A nanobody against the UPF0102 protein EV191_106127

Our starting design is a nanobody whose three CDR loops sit against a helix of the target and the loop that follows it. The target is the UPF0102 protein EV191_106127 from Actinomycetota, possibly just one domain of it. All the structures here, and every gain or loss in binding, come from prediction, with nothing measured.

Target sequence: MVLTGNGQSGYNNILGERGELLAARHLRARGLTVLARNWRCSDGELDLVAGVADRLVVCEVKTRTGAAFGRPGEAVTAAKARRIRRLTSLWLANQRASWNGVRFDVIEILLSAGEPPRITHHEDVF

Starting nanobody: EVQLVESGGGVVQPGGSLRLSCVASRIGVRLLVTAWYRQTPGNQRDWLATIYVNGRTNYADSVKGRFTVSRDNAKNTVYLQMNSLRPEDTALYYCRDIIYNYWGQGTLVTVSS

Structure prediction before any mutation:
């Protein structure tokens, strides 16, 4: 990993990508199939879409370092939740498979130097 | 919170038709992916039809060709048009929005001579 002087935006992109990969691995370890990552359309983006049995699990991924954002539990706002629900309905409309329900989760990834990543998975948060 | 409300149930003779309606109880809640189910006493709810946000529909084989699901976006209402009704269609009919995972209380349809 190489950090350049004024590369704070690039550093945050690298952290976000690592967090999302760790979240996807976490979901697979729990028996979920990852169906989409960073799915985009004109209306926005879904971080992770996964499935288990006939249920869809849509996950928002929040990556932080221990020093920079030491506050776990920042809630998904009502406006964000409405957007995620609409984006999910658009994703579903383009699938051939049928799903018998949707759950919305948040996965927090804490990255600390010299330590394993800490993953906190909040299920069914909205 | 948000509930769905079904209406349009009633008693009809075999071969008849009914149209069921599904609305959200709270203003500002938009129906996104809506499905219809029915239930007879002692049995699990059976899926019948789903309508997606883009208007695509899917049906159970038992009702294909007789039932049509549709949506009126201006009224935020989902309909189930039931034609050629049979006595075995007698059931409590529910709507559900898959995204919100809320159910209605059900509307009774009785098909009898």
């Amino acid at each position: 990993m190489v950090l350049t002087g004024n590369g704070q935006s690039g550093y945050n992109n690298i952290l976000g990508e690592r967090g999302e990969l760790l979240a996807a691995r976490h979901l697979r370890a729990r028996g979920l199939t990852v169906l989409a990552r960073n799915w985009r359309c004109s209306d926005g983006e879904l971080d992770l879409v996964a499935g288990v049995a006939d249920r869809l699990v849509v996950c928002e991924v929040k990556t932080r370092t221990g020093a920079a954002f030491g506050r776990p539990g920042e809630a998904v706002t009502a406006a964000k939740a409405r957007r995620i629900r609409r984006l999910t309905s658009l994703w579903l409309a383009n699938q051939r498979a049928s799903w018998n329900g949707v759950r919305f989760d948040v996965i927090e990834i804490l990255l600390s130097a010299g330590e394993p990543p800490r993953i906190t998975h909040h299920e069914d948060v909205f | 919170e948000v509930q769905l409300v079904e209406s349009g149930g009633g008693v009809v003779q075999p071969g008849g038709s009914l149209r069921l309606s599904c609305v959200a109880s709270r203003i500002g809640v938009r129906l996104l992916v809506t499905a219809w189910y029915r239930q007879t006493p002692g049995n699990q709810r059976d899926w019948l039809a789903t309508i997606y946000v883009n208007g695509r529909t899917n049906y159970a084989d038992s009702v294909k060709g007789r039932f049509t699901v549709s949506r009126d976006n201006a009224k935020n209402t989902v309909y189930l048009q039931m034609n050629s009704l049979r006595p075995e269609d007698t059931a409590l009919y529910y709507c559900r929005d898959i995204i919100y995972n809320y159910w209605g209380q059900g509307t009774l349809v009785t098909v009898s001579s």

We number straight along each chain, without an antibody scheme. In CDR1, L32 and V33 rest on the target's helix around R85 and S89. In CDR2, Y52, V53 and N54 cover the helix from S89 to A93, while R56 and N58 hydrogen-bond to the helix's end and the loop beyond. Framework Y37 and CDR3's R96 both hydrogen-bond to target N100. Further along CDR3, I98 touches target G101, I99 lies between the helix and target F104, and Y100 leans on target R85. This design is our first running best.

Mutant 1. We begin with N to W at position 54, which touches target A93, and R to G at position 96, which hydrogen-bonds to target N100. Predicted affinity falls sharply. No reliable complex emerges. Glycine cannot supply arginine's side-chain bonds, and tryptophan may crowd the helix, so either could be responsible.

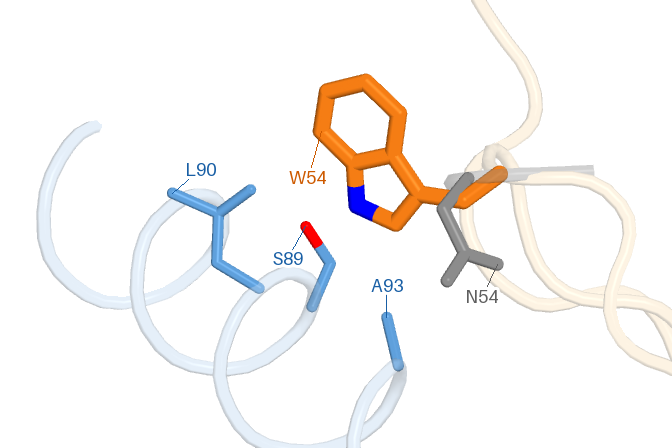
N to W at position 54 near target S89, L90 and A93, with the old side chain gray, the new one orange and target residues blue. Only one of the repeated predictions is pictured each time, with dashes for its possible hydrogen bonds; a bond that most other predictions lack is treated as absent in the text.

Mutant 2. Next come I to L at position 99, which packs against target R85, T88, S89 and F104, and Y to F at position 100, which rests on R85. Predicted binding is essentially unchanged, and the running best stays. L99 trades target F104 for V102 and adds a backbone hydrogen bond to R85, while F100 still leans on that arginine. The tyrosine's hydroxyl seems dispensable.

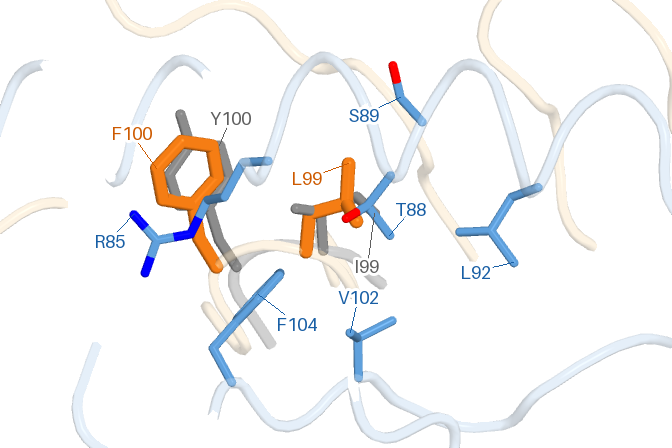
I to L at position 99 and Y to F at position 100, with target R85, T88, S89, V102 and F104.

Mutant 3. Here we have G to A at position 28, which has no lasting target contact, and R to K at position 96, which bonds to both backbone and side chain of target N100. The pair is predicted to strengthen binding greatly and becomes the running best. A28 stays out of contact, K96 keeps only the backbone bond, and binder L32 leaves target S89. However, binder I98 and N101 both gain hydrogen bonds to the backbone of target V102. The slimmer lysine may let CDR3 settle against that strand, though alanine could also help by stiffening CDR1.

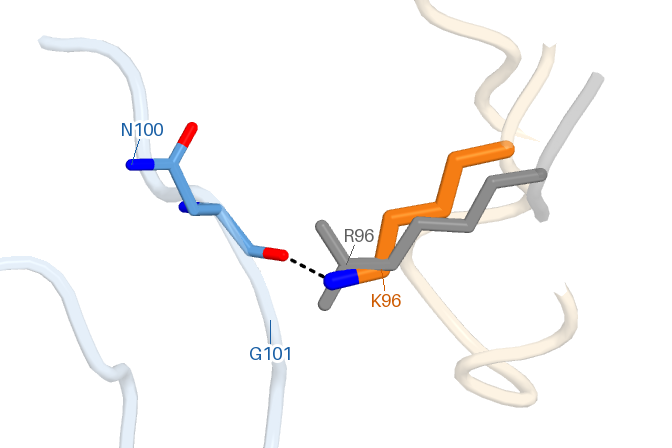
R to K at position 96, beside target N100 and G101.

Mutant 4. Now take N to T at position 54, against target A93, and K to S at position 96, bonded to the backbone of target N100. Predicted affinity drops steeply. T54 still touches A93, but S96 holds nothing steadily, and hydrogen bonds from binder Y52 to target S98 and binder N101 to target V102 disappear. Serine is probably too short to reach the loop, although threonine may share the blame.

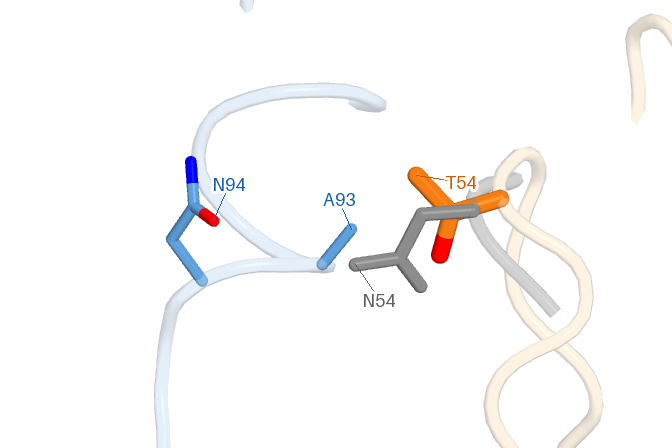
N to T at position 54, beside target A93 and N94.

Mutant 5. This one combines V to Y at position 33, which sits on target S89, with N to Y at position 101, which bonds to the backbone of target V102. It is predicted to weaken binding severely. With no dependable placement to inspect, we can only suspect that one or both rings are too large.

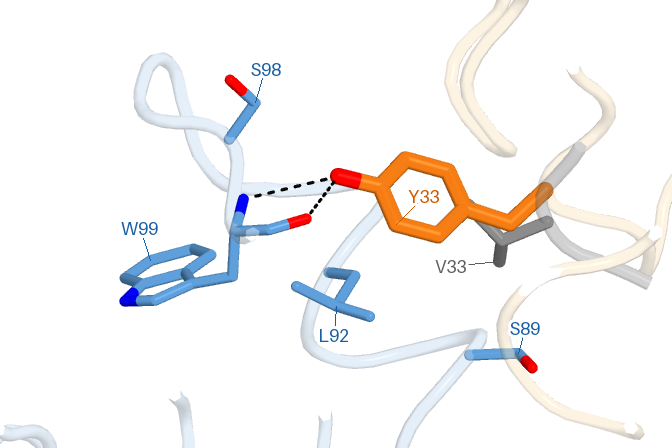
V to Y at position 33, with target S89, L92, S98 and W99.

Mutant 6. The changes are G to D at position 55, which makes no steady contact, and I to V at position 99, now touching target R85, T88 and S89. Predicted affinity rises, and we carry both forward. V99 packs against target R85, S89 and F104, so the smaller side chain may fit better between helix and strand. D55 holds no target residue, but its charge could suit this arginine-rich surface from a distance.

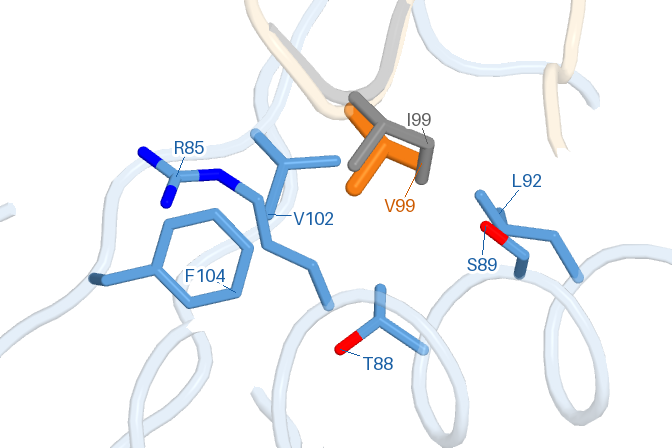
I to V at position 99, among target R85, T88, S89 and F104.

Mutant 7. Two CDR1 residues without lasting target contacts change: A to D at position 28 and R to P at position 30. Predicted affinity holds about level, so neither is kept. Both new residues remain off the target. Binder L32 gains packing on target R85 and S89 while binder N54 loses a bond to the backbone of target A93, and these shifts may cancel.

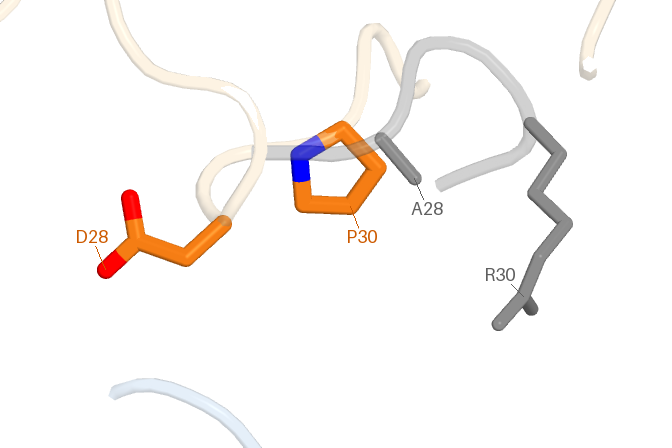
A to D at position 28 and R to P at position 30, with the old binder laid onto the new pose and no target residue close enough to draw.

Mutant 8. We turn to I to E at position 98 and Y to R at position 100. The isoleucine packs on target N100 and G101 and pairs backbones with V102, while the tyrosine rests on target R85. Predicted binding weakens drastically. The complex has no trustworthy arrangement. Plausibly, glutamate is costly to bury, or the new arginine repels R85.

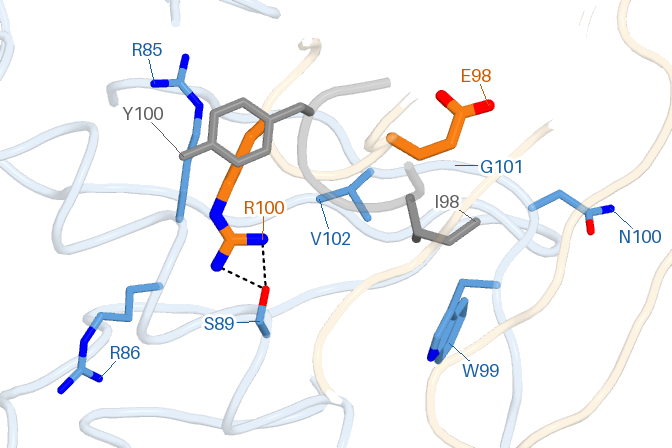
I to E at position 98 and Y to R at position 100, with target R85, N100, G101 and V102.

Mutant 9. In CDR2 we have Y to W at position 52, which covers target L92 and A93, and V to S at position 53, which covers target S89 and L90. Again predicted affinity falls a long way. No convincing pose is found. This part of the helix is largely nonpolar, so serine may give up useful packing, and tryptophan may not fit.

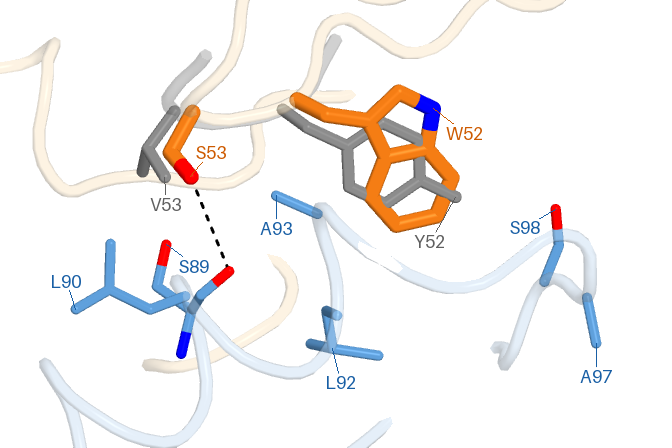
Y to W at position 52 and V to S at position 53, with target S89, L90, L92 and A93.

Mutant 10. Consider N to F at position 58, hydrogen-bonded to target S98, with Y to R at position 100, resting on target R85. Together they are predicted to weaken binding greatly. F58 packs on target R96 and S98 without the hydrogen bond, and R100 only grazes R85. Binder I98 loses its pairing with target V102, and V99 leaves target S89. Charge repulsion may be displacing CDR3, which would also fit mutant 8.

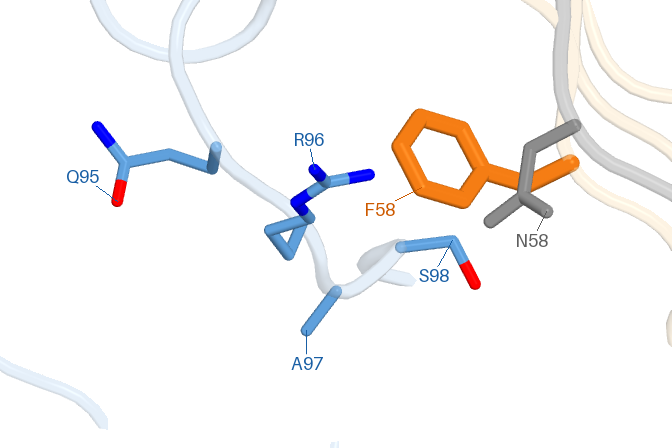
N to F at position 58, beside target R96 and S98.

Mutant 11. Here are V to I at position 33, on target S89, and I to Q at position 98, which lies along target N100 to V102. The predicted loss of affinity is large. The nanobody finds no assured position. Even one extra carbon may crowd the helix, or glutamine may be a poor substitute for nonpolar packing.

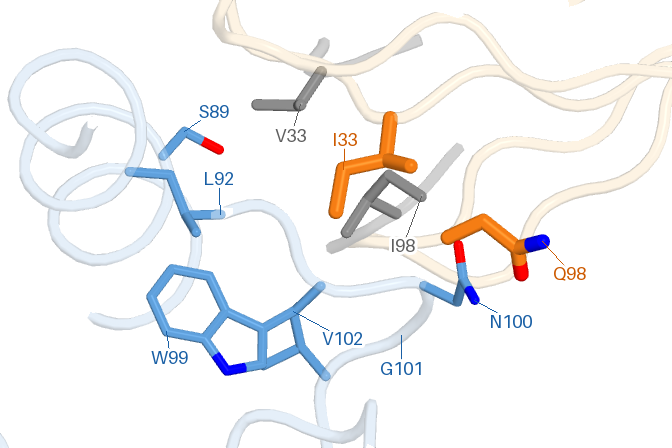
V to I at position 33 and I to Q at position 98, with target S89, N100, G101 and V102.

Mutant 12. We pair N to M at position 54, which touches target A93 and bonds to its backbone, with I to F at position 98, against target N100 and G101. Predicted affinity plunges. There is no reliable structure to explain it, but methionine cannot make asparagine's hydrogen bond, and phenylalanine may be too wide beside the loop.

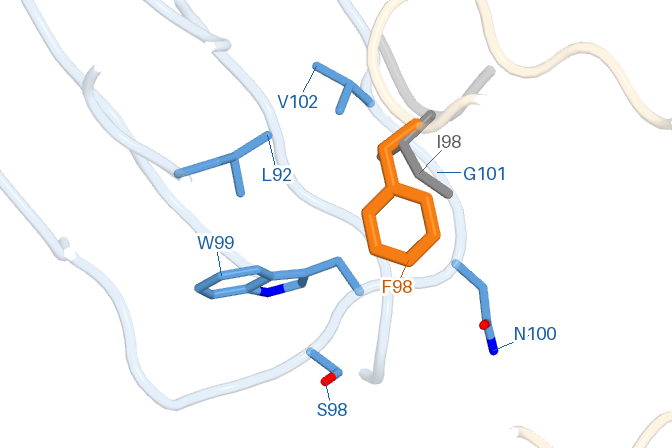
I to F at position 98, with target W99, N100, G101 and V102.

Mutant 13. Next are Y to I at position 52, on target L92 and A93, and V to D at position 99, on target R85, S89 and F104. Binding is predicted to weaken sharply. The docking is left uncertain. Aspartate might attract R85, but it would put a charge in a site where nonpolar residues have served. Losing the ring at position 52 could matter too.

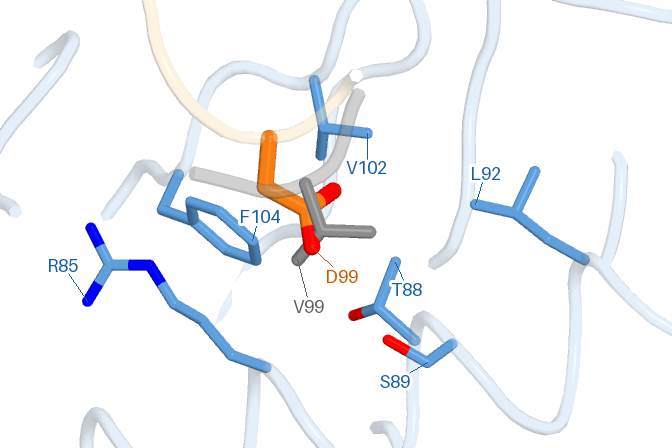
V to D at position 99, laid onto the earlier design's pose, with target R85, T88, S89 and F104.

Mutant 14. This has N to W at position 58, bonded to target S98, and I to Q at position 98, along target N100 to V102. Predicted affinity falls. W58 touches target R96 but loses the S98 bond. Q98 keeps its pairing with target V102 and bonds to the backbone of W99, yet leaves G101. Either loss may outweigh the new contacts. Since glutamine can be accommodated here, the isoleucine at position 33 looks more suspect in mutant 11.

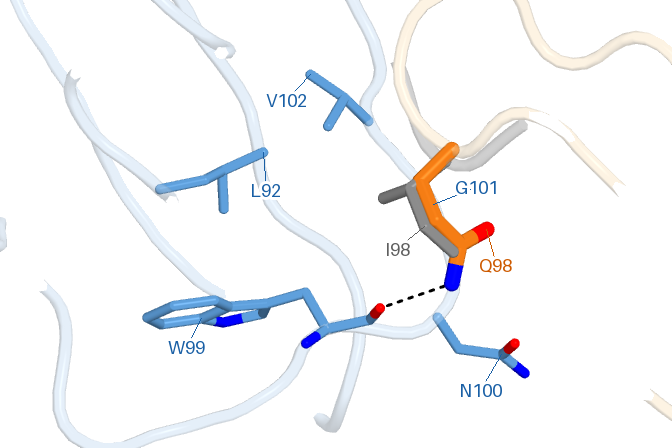
I to Q at position 98, beside target W99, N100, G101 and V102.

Mutant 15. Now we see Y to F at position 52, on target L92 and A93, and I to L at position 98, on target N100 and G101. These are predicted to weaken binding. F52 keeps its packing, and binder V99 gains a backbone bond to target R85. L98 still pairs with target V102 but no longer touches G101. Isoleucine's branching may suit that spot, though the missing hydroxyl at position 52 could also count.

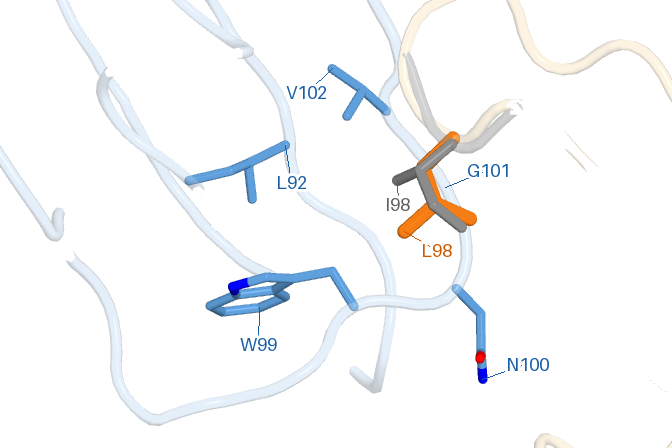
I to L at position 98, beside target N100, G101 and V102.

Mutant 16. Two starting residues return: K to R at position 96, bonded to the backbone of target N100, and V to I at position 99, on target R85, S89 and F104. Predicted affinity falls heavily. R96 regains its second bond to N100 and I99 swaps F104 for T88, but binder I98 and N101 both lose their bonds to target V102, and I98 leaves target N100. Because A28 and D55 remain, the lysine and valine evidently matter as a pair, probably by seating CDR3 against the strand.

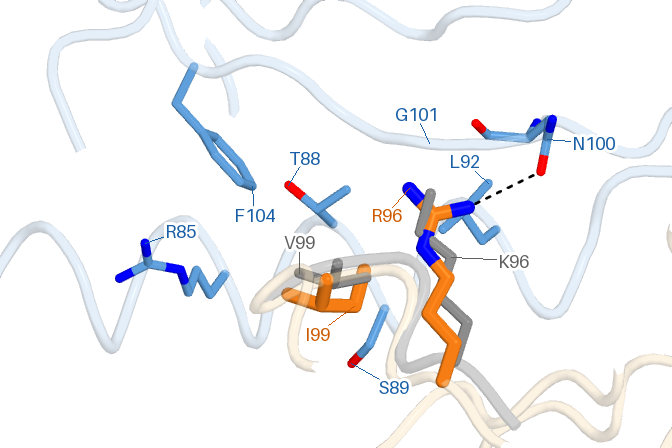
K to R at position 96 and V to I at position 99, with target R85, T88, S89, N100 and F104.

Mutant 17. In CDR1 we have R to P at position 30 and L to W at position 32, where neither old residue steadily touches the target. The mutant is predicted to strengthen binding and becomes the running best. P30 stays out of contact, while W32 spreads across target R82, R85, R86 and S89. Binder V99 gains a backbone bond to target R85 but leaves F104, and binder N54 loses its bond to target A93. The broad ring lying on arginine side chains is the likelier cause, since proline brought no net gain in mutant 7, although neither change is tested alone.

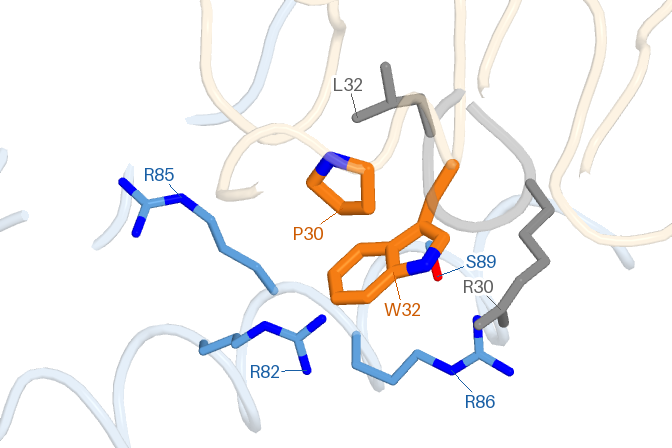
L to W at position 32 and R to P at position 30, with target R82, R85, R86 and S89.

Mutant 17 is the best design overall, with a confidently modelled interface and much stronger predicted binding than the start. It carries A28, P30, W32, D55, K96 and V99.

Final nanobody: EVQLVESGGGVVQPGGSLRLSCVASRIAVPLWVTAWYRQTPGNQRDWLATIYVNDRTNYADSVKGRFTVSRDNAKNTVYLQMNSLRPEDTALYYCKDIVYNYWGQGTLVTVSS

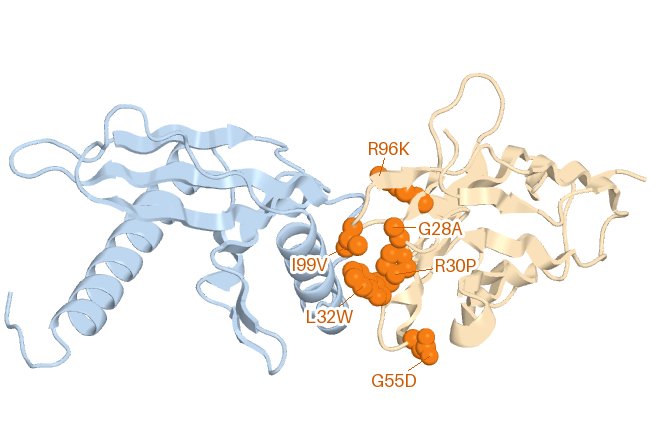
The final complex, with the target pale blue, the binder pale orange and the side chains that differ from the start as orange spheres.

So what does this target want? Changes always come in pairs, so these preferences are inferences. Along the helix, the predictions favor a broad aromatic at binder position 32 over the target's arginines, an aromatic at 100 against target R85, and compact nonpolar side chains at 33, 53 and 99, with tyrosine at 52 over target L92 and A93. Toward the loop, they favor keeping N54 against target A93 and the hydrogen bonds of binder Y37, R56 and N58. In CDR3, they favor lysine at 96, isoleucine at 98 and asparagine at 101, with valine at 99, holding the nanobody close to target N100 through V102. They disfavor very short side chains at 96, acids at 98 or 99, arginine at 100, extra bulk at 33 and aromatic rings at 58.